A tyrosine on a helix, with a methionine beside it and an arginine and a lysine one turn away, marks this site on the target, an OsmC family protein from Bacteroidota. The binder is a helical minibinder of 65 residues. All structures and changes in binding here are computed, not measured.

Target sequence: MAKVQAHIGNETYTTSIKTSAHEIIADEPKDKGGLDLGFSPAELLAASLSACTSVTLRMYANRKGWDLQGITTNVSFERDTLNNTSQFTVHIRLEGNLSPEERSRLLHVAENCPIHKTLTNPIQIETELS

Starting binder: NIELTPEEREEALAIVIEALDAFRDTGDTEEMDKVMDDDFGFEVFMEYVSDNDEAHELFMQYLAQ

Backbone model:
Amino acid sequence: MAKVQAHIGNETYTTSIKTSAHEIIADEPKDKGGLDLGFSPAELLAASLSACTSVTLRMYANRKGWDLQGITTNVSFERDTLNNTSQFTVHIRLEGNLSPEERSRLLHVAENCPIHKTLTNPIQIETELS
Amino acid sequence: NIELTPEEREEALAIVIEALDAFRDTGDTEEMDKVMDDDFGFEVFMEYVSDNDEAHELFMQYLAQ
Repeated sequence: MAKVQAHIGNETYTTSIKTSAHEIIADEPKDKGGLDLGFSPAELLAASLSACTSVTLRMYANRKGWDLQGITTNVSFERDTLNNTSQFTVHIRLEGNLSPEERSRLLHVAENCPIHKTLTNPIQIETELS
Repeated sequence: NIELTPEEREEALAIVIEALDAFRDTGDTEEMDKVMDDDFGFEVFMEYVSDNDEAHELFMQYLAQ
């Protein structure tokens, strides 16, 4: 289970987001009225997929003993508000002495990280005031 | 990769399910490792976990070992 607490005060739109041990700052770009002091909410969503993909690839390569030296993931996220749909695009660069077959297997594994599966399946959200 | 006959696919799937069951029941990764080392096994395994939430969770547990 993952739990976060976010707090925003009167200033727009810098937001502190905490776990028990960590804190990050979210904001909005200046052309949307923010101070650009942290990732936007959309960037945080893309970052979640990027991080999950990277960790899953690292785990698989470690299990296999493959020479995976580095992973760079570039994720874009775009909403189509006309059709009420969303598009994620993931580009992966793998560094290391890897065969074409190993690279192809790593691509299959990347498409099965937990966040990828979460985003491609039905989601339930419950919201309450206290 | 090489196309599987329906019979070969059914046989590979049975091996994948048995490997997942063995890992779930014992925590031993040996049968899963064998599936991951076999080209047909890997292909059928990835297809199976893509469509099966419980199998996907077992796969993630296997990776975390």

Each variant is made from the working design, the best binder so far, and compared with it. Substitutions are always in the binder and are dropped unless said to carry forward.

Suppose someone swaps in Phe59→Met/Leu63→Asn. Would that be an upgrade for predicted binding? Both original residues, in helix 4, rest against target Tyr60, and Leu63 also meets target Met59.

Result: No, a large predicted downgrade, with no reliable placement on the target. Losing an aromatic ring and adding a polar amide probably leaves this nonpolar patch poorly covered.

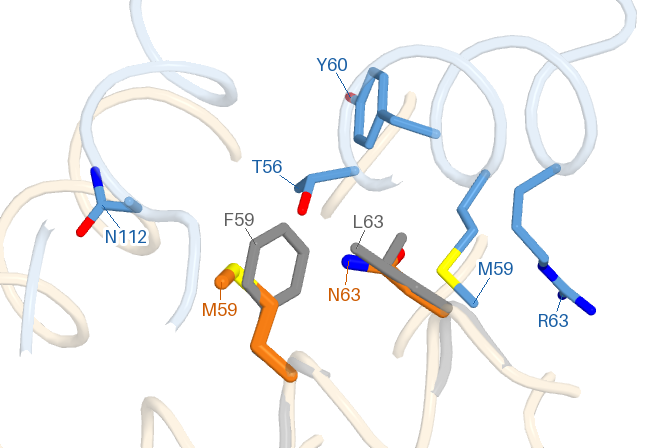
Leu63→Asn/Phe59→Met overlaid on the earlier pose, with old side chains gray, new ones orange, and target residues, including Met59 and Tyr60, blue. Only one of the repeated predictions is pictured each time, with dashes for its possible hydrogen bonds; the text goes by what most predictions agree on, which may be fewer bonds.

Does Met36→Tyr/Asp53→Gln cost anything in modelled binding? Met36, in helix 2, lies against target Tyr60 and makes backbone hydrogen bonds to target Lys64 and Arg105. Asp53, in helix 4, forms a salt bridge with target Lys117.

Result: Yes, much predicted binding is lost, and the pose is uncertain. Tyrosine may be too bulky here, and neutral glutamine cannot keep the salt bridge.

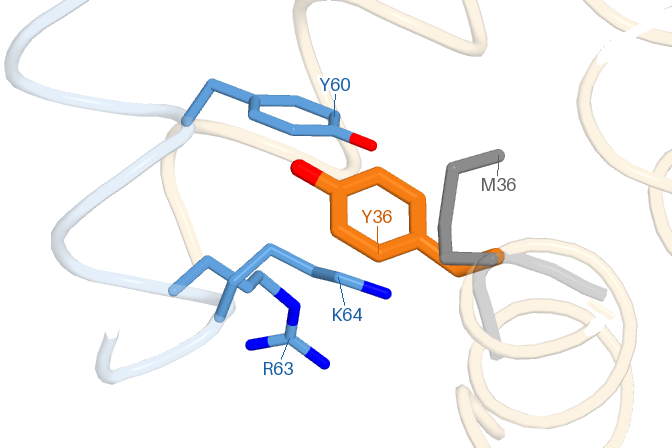
Met36→Tyr beside target Tyr60, Arg63 and Lys64.

Is the Thr29→Val/Asp38→Ser/Leu63→Lys variant predicted to bind less well than the working design? Thr29, in helix 2, hydrogen-bonds to target Arg63, loop residue Asp38 grazes target Arg105, and Leu63 covers target Met59 and Tyr60.

Result: Yes, far less well in the prediction, which yields no trustworthy complex. Valine lacks threonine's hydroxyl, and lysine plausibly suits neither the nonpolar patch nor the nearby target Arg63.

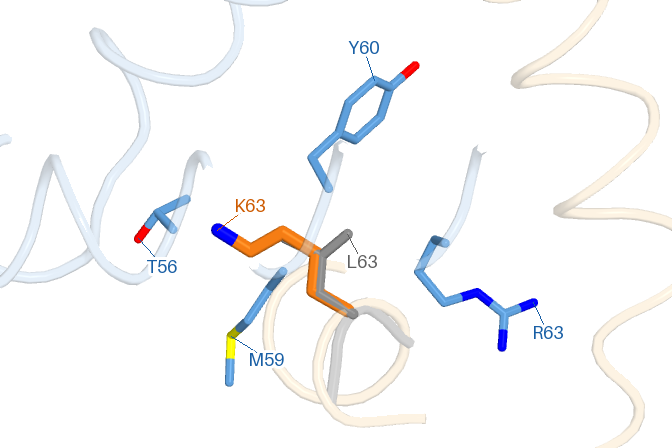
Leu63→Lys overlaid on the earlier pose, near target Met59, Tyr60 and Arg63.

True or false: Asp37→Trp/Asp39→Arg/His56→Tyr would cost some computed binding? The aspartates pair with target Lys64 and Arg105, respectively. His56, in helix 4, hydrogen-bonds to the backbone of target Asn112 and leans on target Pro114 and Lys117.

Result: True, predicted binding falls sharply, and no dependable pose emerges. Removing both acids and bringing an arginine toward a basic surface probably hurts, though the larger ring at 56 may also contribute.

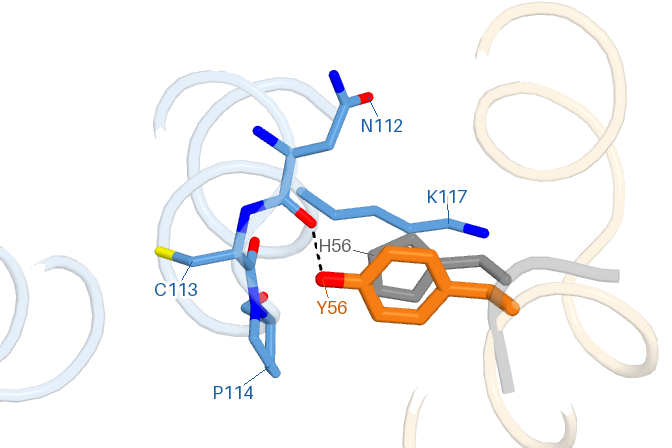
His56→Tyr with target Asn112, Pro114 and Lys117.

Is the Glu43→Tyr/Val49→Ile variant still expected to hold onto the target as well as before? Both positions are in helix 3, where Glu43 has no lasting contact and Val49 only brushes target Asn112 and Lys117.

Result: Yes, and it is predicted to hold far better. Tyr43 lies against target His108 and hydrogen-bonds to target Glu101 and Ser104. Ile49 takes over from binder Met46 against target Asn112 and makes a backbone hydrogen bond to target Lys117. Both larger side chains seem to reach underused surface, and both carry forward into the working design.

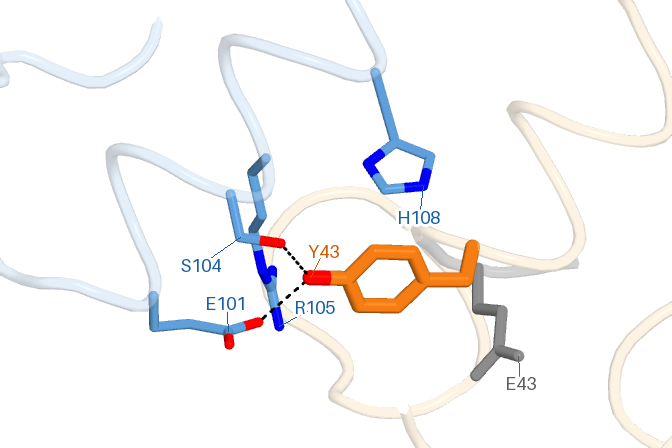
Glu43→Tyr with target Glu101, Ser104 and His108.

How does Tyr43→Asp/Phe59→Leu rate: helps, hurts, or neutral? Tyr43 reaches target Glu101, Ser104 and His108, while Phe59 meets target Tyr60.

Result: It hurts predicted binding badly, and the pose shifts. Asp43 hydrogen-bonds to target His108 and Asn112, Leu59 has no stable partner, and binder Met46 leaves target His108 and Val109. The new polar contacts apparently cannot replace the aromatic rings.

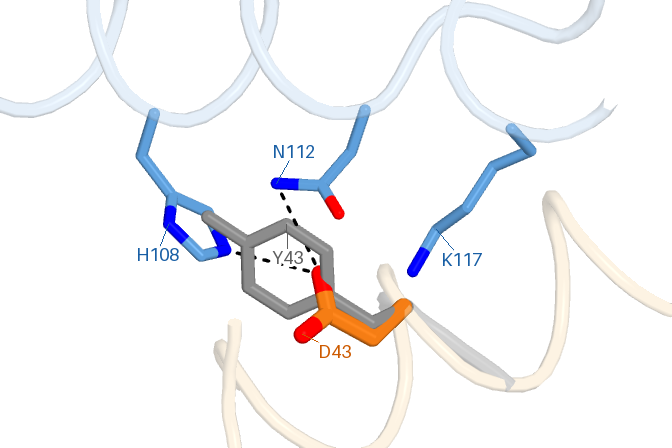
Tyr43→Asp near target His108 and Asn112, with the old binder overlaid on the new pose.

Suppose Asp21→Thr/Lys34→Glu/Ala64→Met goes in. Is that an upgrade? Asp21 in helix 1 and Lys34 in helix 2 make no consistent contact, and Ala64 in helix 4 just reaches target Met59.

Result: No, the prediction is more of a wash. Met64 settles against target Met59, but this contact near the binder's end seems to add little. The working design is unchanged.

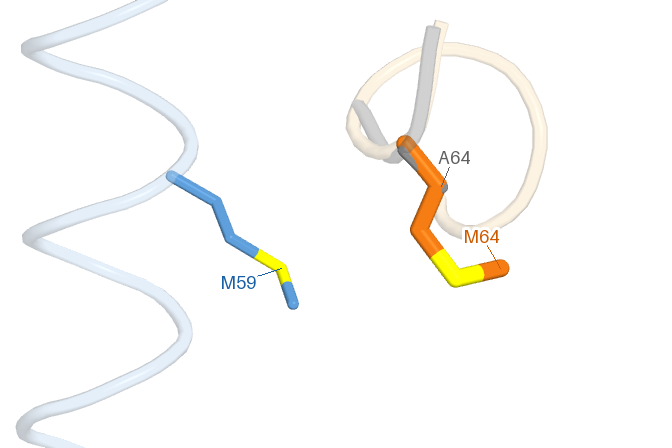
Ala64→Met beside target Met59.

Does Asp37→Ala/Met46→Lys/Phe59→Trp cost us any predicted binding? Asp37 pairs with target Lys64, Met46 in helix 3 covers target His108 and Val109, and Phe59 touches target Tyr60.

Result: Yes, the computed loss is large. Ala37 gives up the salt bridge, and Lys46 hydrogen-bonds to target His108 but leaves Val109. Trp59 spreads across target Tyr60, Val109 and Asn112, while binder Met36 and Phe42 lose that tyrosine, which suggests crowding.

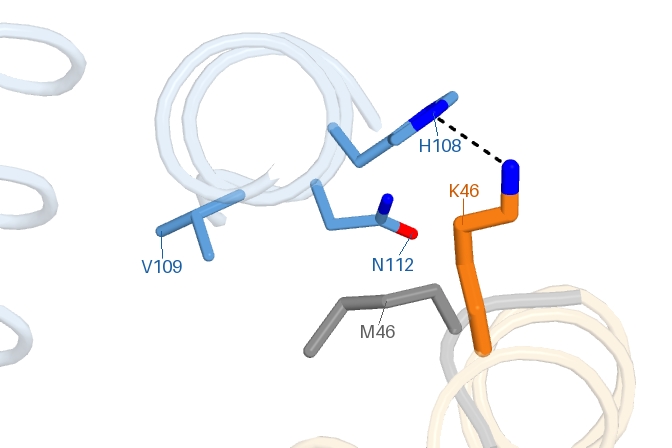
Met46→Lys with target His108, Val109 and Asn112.

Is the His56→Asp/Tyr62→Leu variant predicted to bind less well? His56 nestles among target Asn112, Pro114 and Lys117. Tyr62, further along helix 4, lies against target Arg63 and hydrogen-bonds to it.

Result: Yes, it is expected to bind far less well, and it cannot be placed with confidence. Each original ring offers both a flat face and a hydrogen bond, a combination the replacements probably cannot supply.

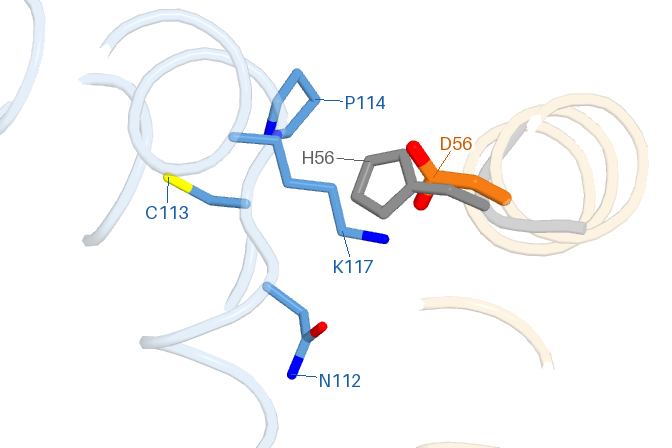
His56→Asp with target Asn112, Pro114 and Lys117.

True or false: Met36→Asp/Met46→Asn/His56→Leu would weaken predicted binding? Met36 touches target Tyr60 and Lys64, Met46 covers target His108 and Val109, and His56 bonds to the backbone of target Asn112.

Result: True, modelled binding drops steeply. Asp36 gains a salt bridge to target Lys64 and a hydrogen bond to target Tyr60. Asn46 trades its packing for a hydrogen bond to target Asn112, and Leu56 loses the backbone bond and target Pro114. These losses likely outweigh the added polar contacts.

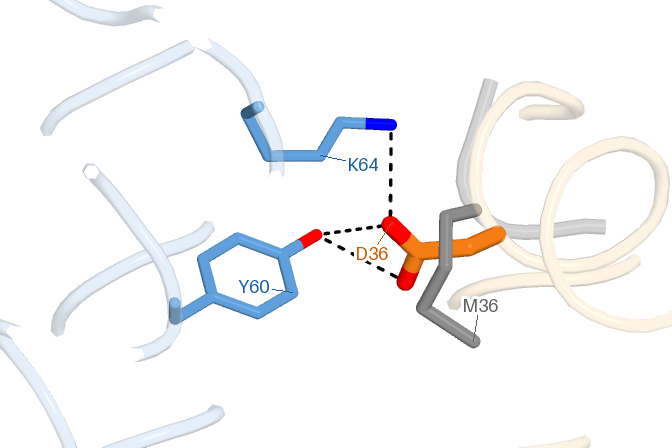
Met36→Asp beside target Tyr60 and Lys64.

Does the Asp38→Lys/Phe42→Tyr variant, as modelled, hold on as well as before? Asp38 makes a backbone hydrogen bond to target Arg105. Phe42, in helix 3, sits among target Tyr60, Arg105, His108 and Val109.

Result: No, its predicted hold is far weaker. Lys38 finds no regular partner. Tyr42 keeps its neighbors and adds a hydrogen bond to target His108, but binder Tyr43 loses its hydrogen bonds and binder Ile49 leaves target Asn112. Accommodating the extra hydroxyl may nudge helix 3.

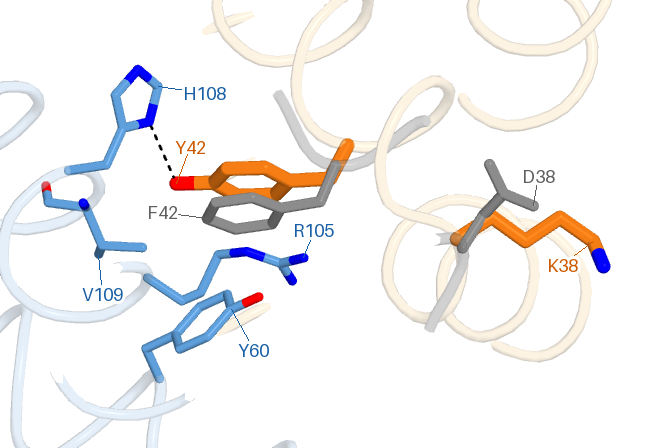
Phe42→Tyr/Asp38→Lys with target Tyr60, Arg105, His108 and Val109.

Is Asp37→Ser/Tyr43→Phe helpful, harmful or neutral? Asp37, in helix 2, pairs with target Lys64, and Tyr43 hydrogen-bonds to target Glu101 and Ser104.

Result: Very harmful to predicted binding. Phe43 stays against target His108 without the hydrogen bonds, and Ser37 replaces the salt bridge with a hydrogen bond. The missing hydroxyl and the missing charge may both matter.

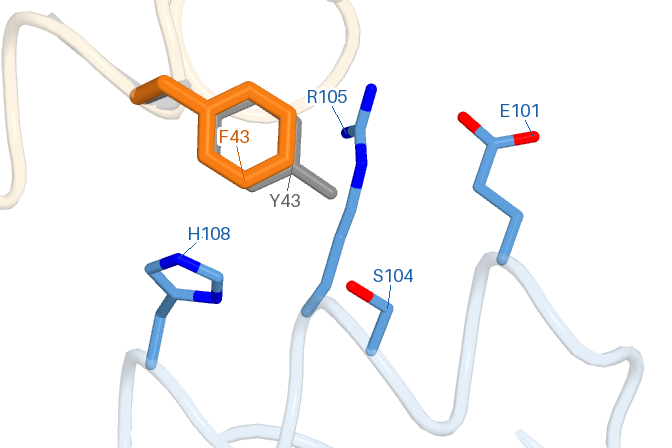
Tyr43→Phe with target Glu101, Ser104 and His108.

Suppose someone introduces Tyr43→Gln/Gln65→Asn. Would computed binding be upgraded? Tyr43 spans target Glu101, Ser104 and His108, whereas terminal Gln65 only skims target Arg63.

Result: No, a predicted downgrade. Gln43 keeps no persistent contact, and Asn65 skims the arginine as before. Position 43 is the likelier cause, since a flexible amide is a poor stand-in for a rigid ring tipped with a hydroxyl.

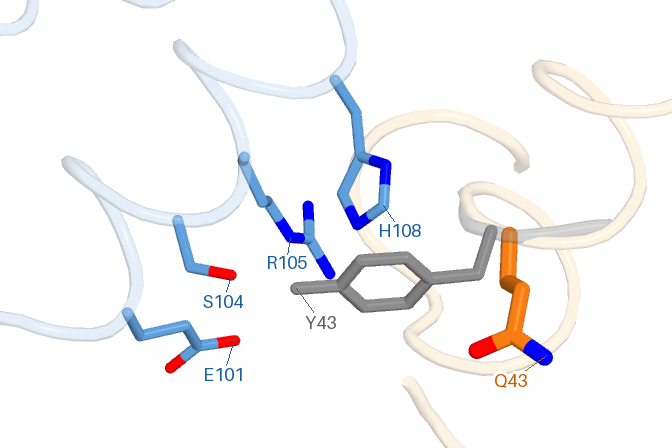
Tyr43→Gln with target Glu101, Ser104 and His108.

Is there a modelled binding cost to Phe42→Tyr/Ile49→Ala? Phe42 lies between target Tyr60 and the helix bearing target His108, and Ile49 presses on target Asn112.

Result: Yes, a heavy predicted cost. Ala49 keeps the backbone bond to target Lys117 but loses the packing. Tyr42 again bonds to target His108 while binder Tyr43 loses its hydrogen bonds. The repetition points toward the hydroxyl at 42, although neither variant isolates it.

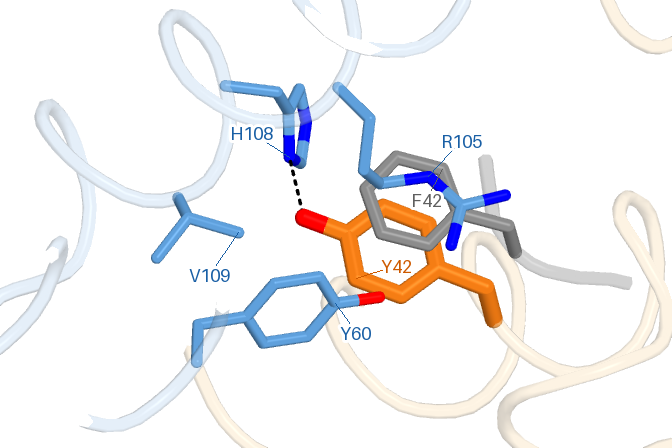
Phe42→Tyr with target Tyr60, Arg105, His108 and Val109.

Is the Ile49→Tyr/His56→Leu variant expected to bind less well than the working design? Both original residues contact target Asn112 and Lys117, and His56 also meets target Pro114.

Result: Yes, far less well, as modelled. Tyr49 makes no lasting contact, Leu56 keeps only the proline, and the distant salt bridge from binder Asp37 to target Lys64 disappears. This corner seems to need a particular fit more than bulk or greasiness.

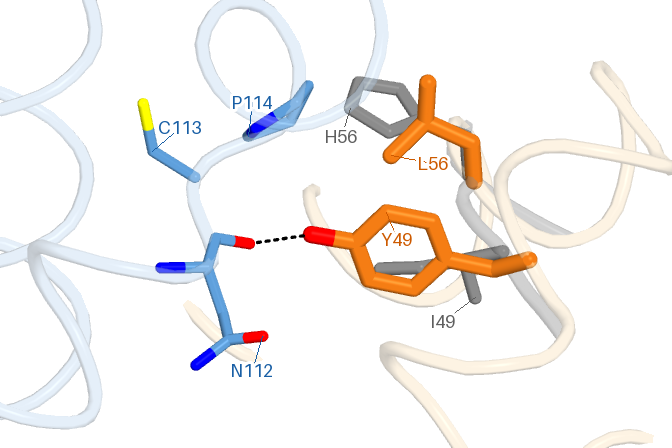
His56→Leu/Ile49→Tyr near target Asn112 and Pro114, with the old binder overlaid on the new pose.

True or false: Asp33→Leu/Ile49→Val would give up some computed binding? Asp33, in helix 2, forms a salt bridge with target Arg63, and Ile49 rests on target Asn112.

Result: True, predicted binding is lower. Leu33 merely grazes target Lys64, and binder Thr29 and Tyr62 lose their hydrogen bonds to target Arg63, suggesting that the aspartate helps position that arginine. The shorter Val49 hardly reaches target Asn112.

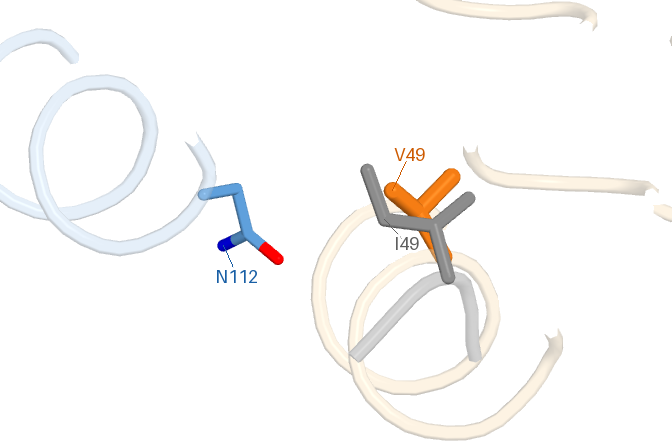
Ile49→Val beside target Asn112.

Is the Asn1→Asp/Met36→Leu/Asp38→Glu variant expected to hold the target as well as before? Terminal Asn1 has no settled contact. Met36 touches target Tyr60 and Lys64, and both Met36 and Asp38 make backbone hydrogen bonds to target Arg105.

Result: Yes, and its predicted hold is better. Asp1 hydrogen-bonds to target His108, Leu36 keeps only the backbone bond, and Glu38 just brushes target Arg105. Binder Asp33 gains a backbone bond to target Lys64, while binder Asp39 nears the like-charged target Glu101. These mixed changes do not clearly explain the gain. All three substitutions carry forward.

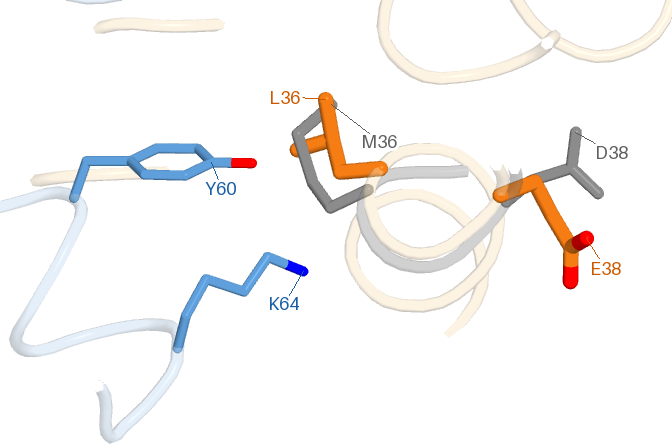
Met36→Leu/Asp38→Glu with target Tyr60 and Lys64.

How would you rate Phe42→Asn/Leu63→Val: helps, hurts, or neutral? Phe42 contacts target Tyr60, Arg105, His108 and Val109, and Leu63 covers target Met59 and Tyr60.

Result: It hurts computed binding greatly. Val63 keeps its partners, but Asn42 retains only target Arg105, and binder Asp1 and Tyr43 lose their hydrogen bonds. A small polar residue probably leaves the center of the interface underfilled.

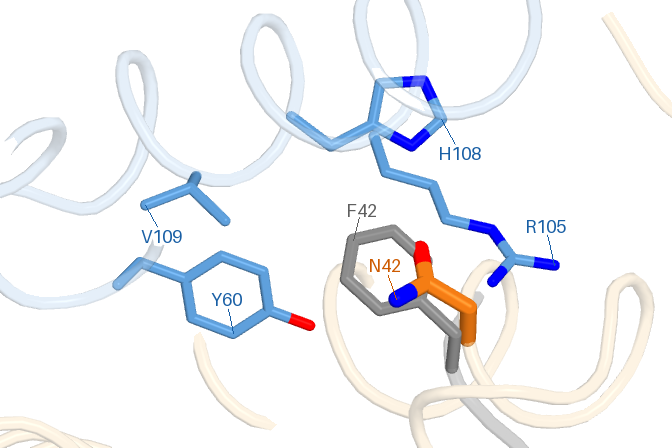
Phe42→Asn with target Tyr60, Arg105, His108 and Val109.

The best design overall carries Asn1→Asp/Met36→Leu/Asp38→Glu/Glu43→Tyr/Val49→Ile. Its interface is modelled with confidence, and it is predicted to bind far better than the starting binder.

Final binder: DIELTPEEREEALAIVIEALDAFRDTGDTEEMDKVLDEDFGFYVFMEYISDNDEAHELFMQYLAQ

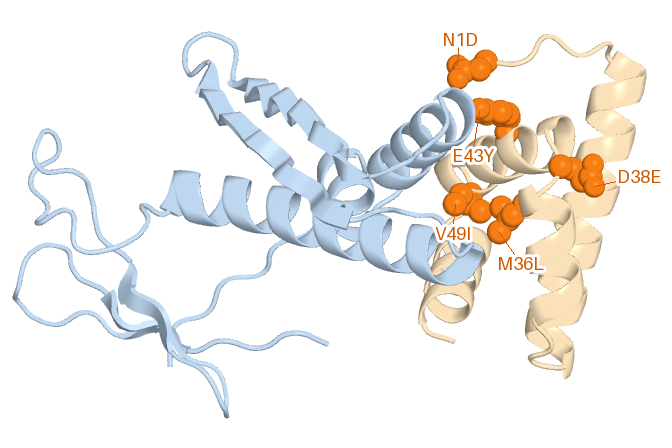
The final complex, with the target pale blue, the binder pale orange, and side chains that differ from the start as orange spheres.

For this target, the predictions favor a hydrophobic center with binder Phe42 and Met46 against target His108 and Val109, and binder Phe42, Phe59 and Leu63 around target Tyr60. The largest predicted gain comes from a pair: tyrosine at 43, offering a ring to target His108 and hydrogen bonds to target Glu101 and Ser104, and isoleucine at 49, reaching target Asn112. Nearby, histidine at 56 combines packing with a bond to the target backbone.

Around that center, the predictions favor acids facing bases: binder Asp33, Asp37, Asp39 and Asp53 pair with target Arg63, Lys64, Arg105 and Lys117, respectively. Binder Asp1, Leu36 and Glu38 help as a group, and positions 21, 34 and 64 tolerate the substitutions tried.

Because every variant combines substitutions, the warnings about single positions are inferences. The predictions argue against removing the paired acids, putting polar groups in the hydrophobic center (even a hydroxyl at 42), resizing binder Ile49 or Phe59, and replacing binder Tyr43 or His56.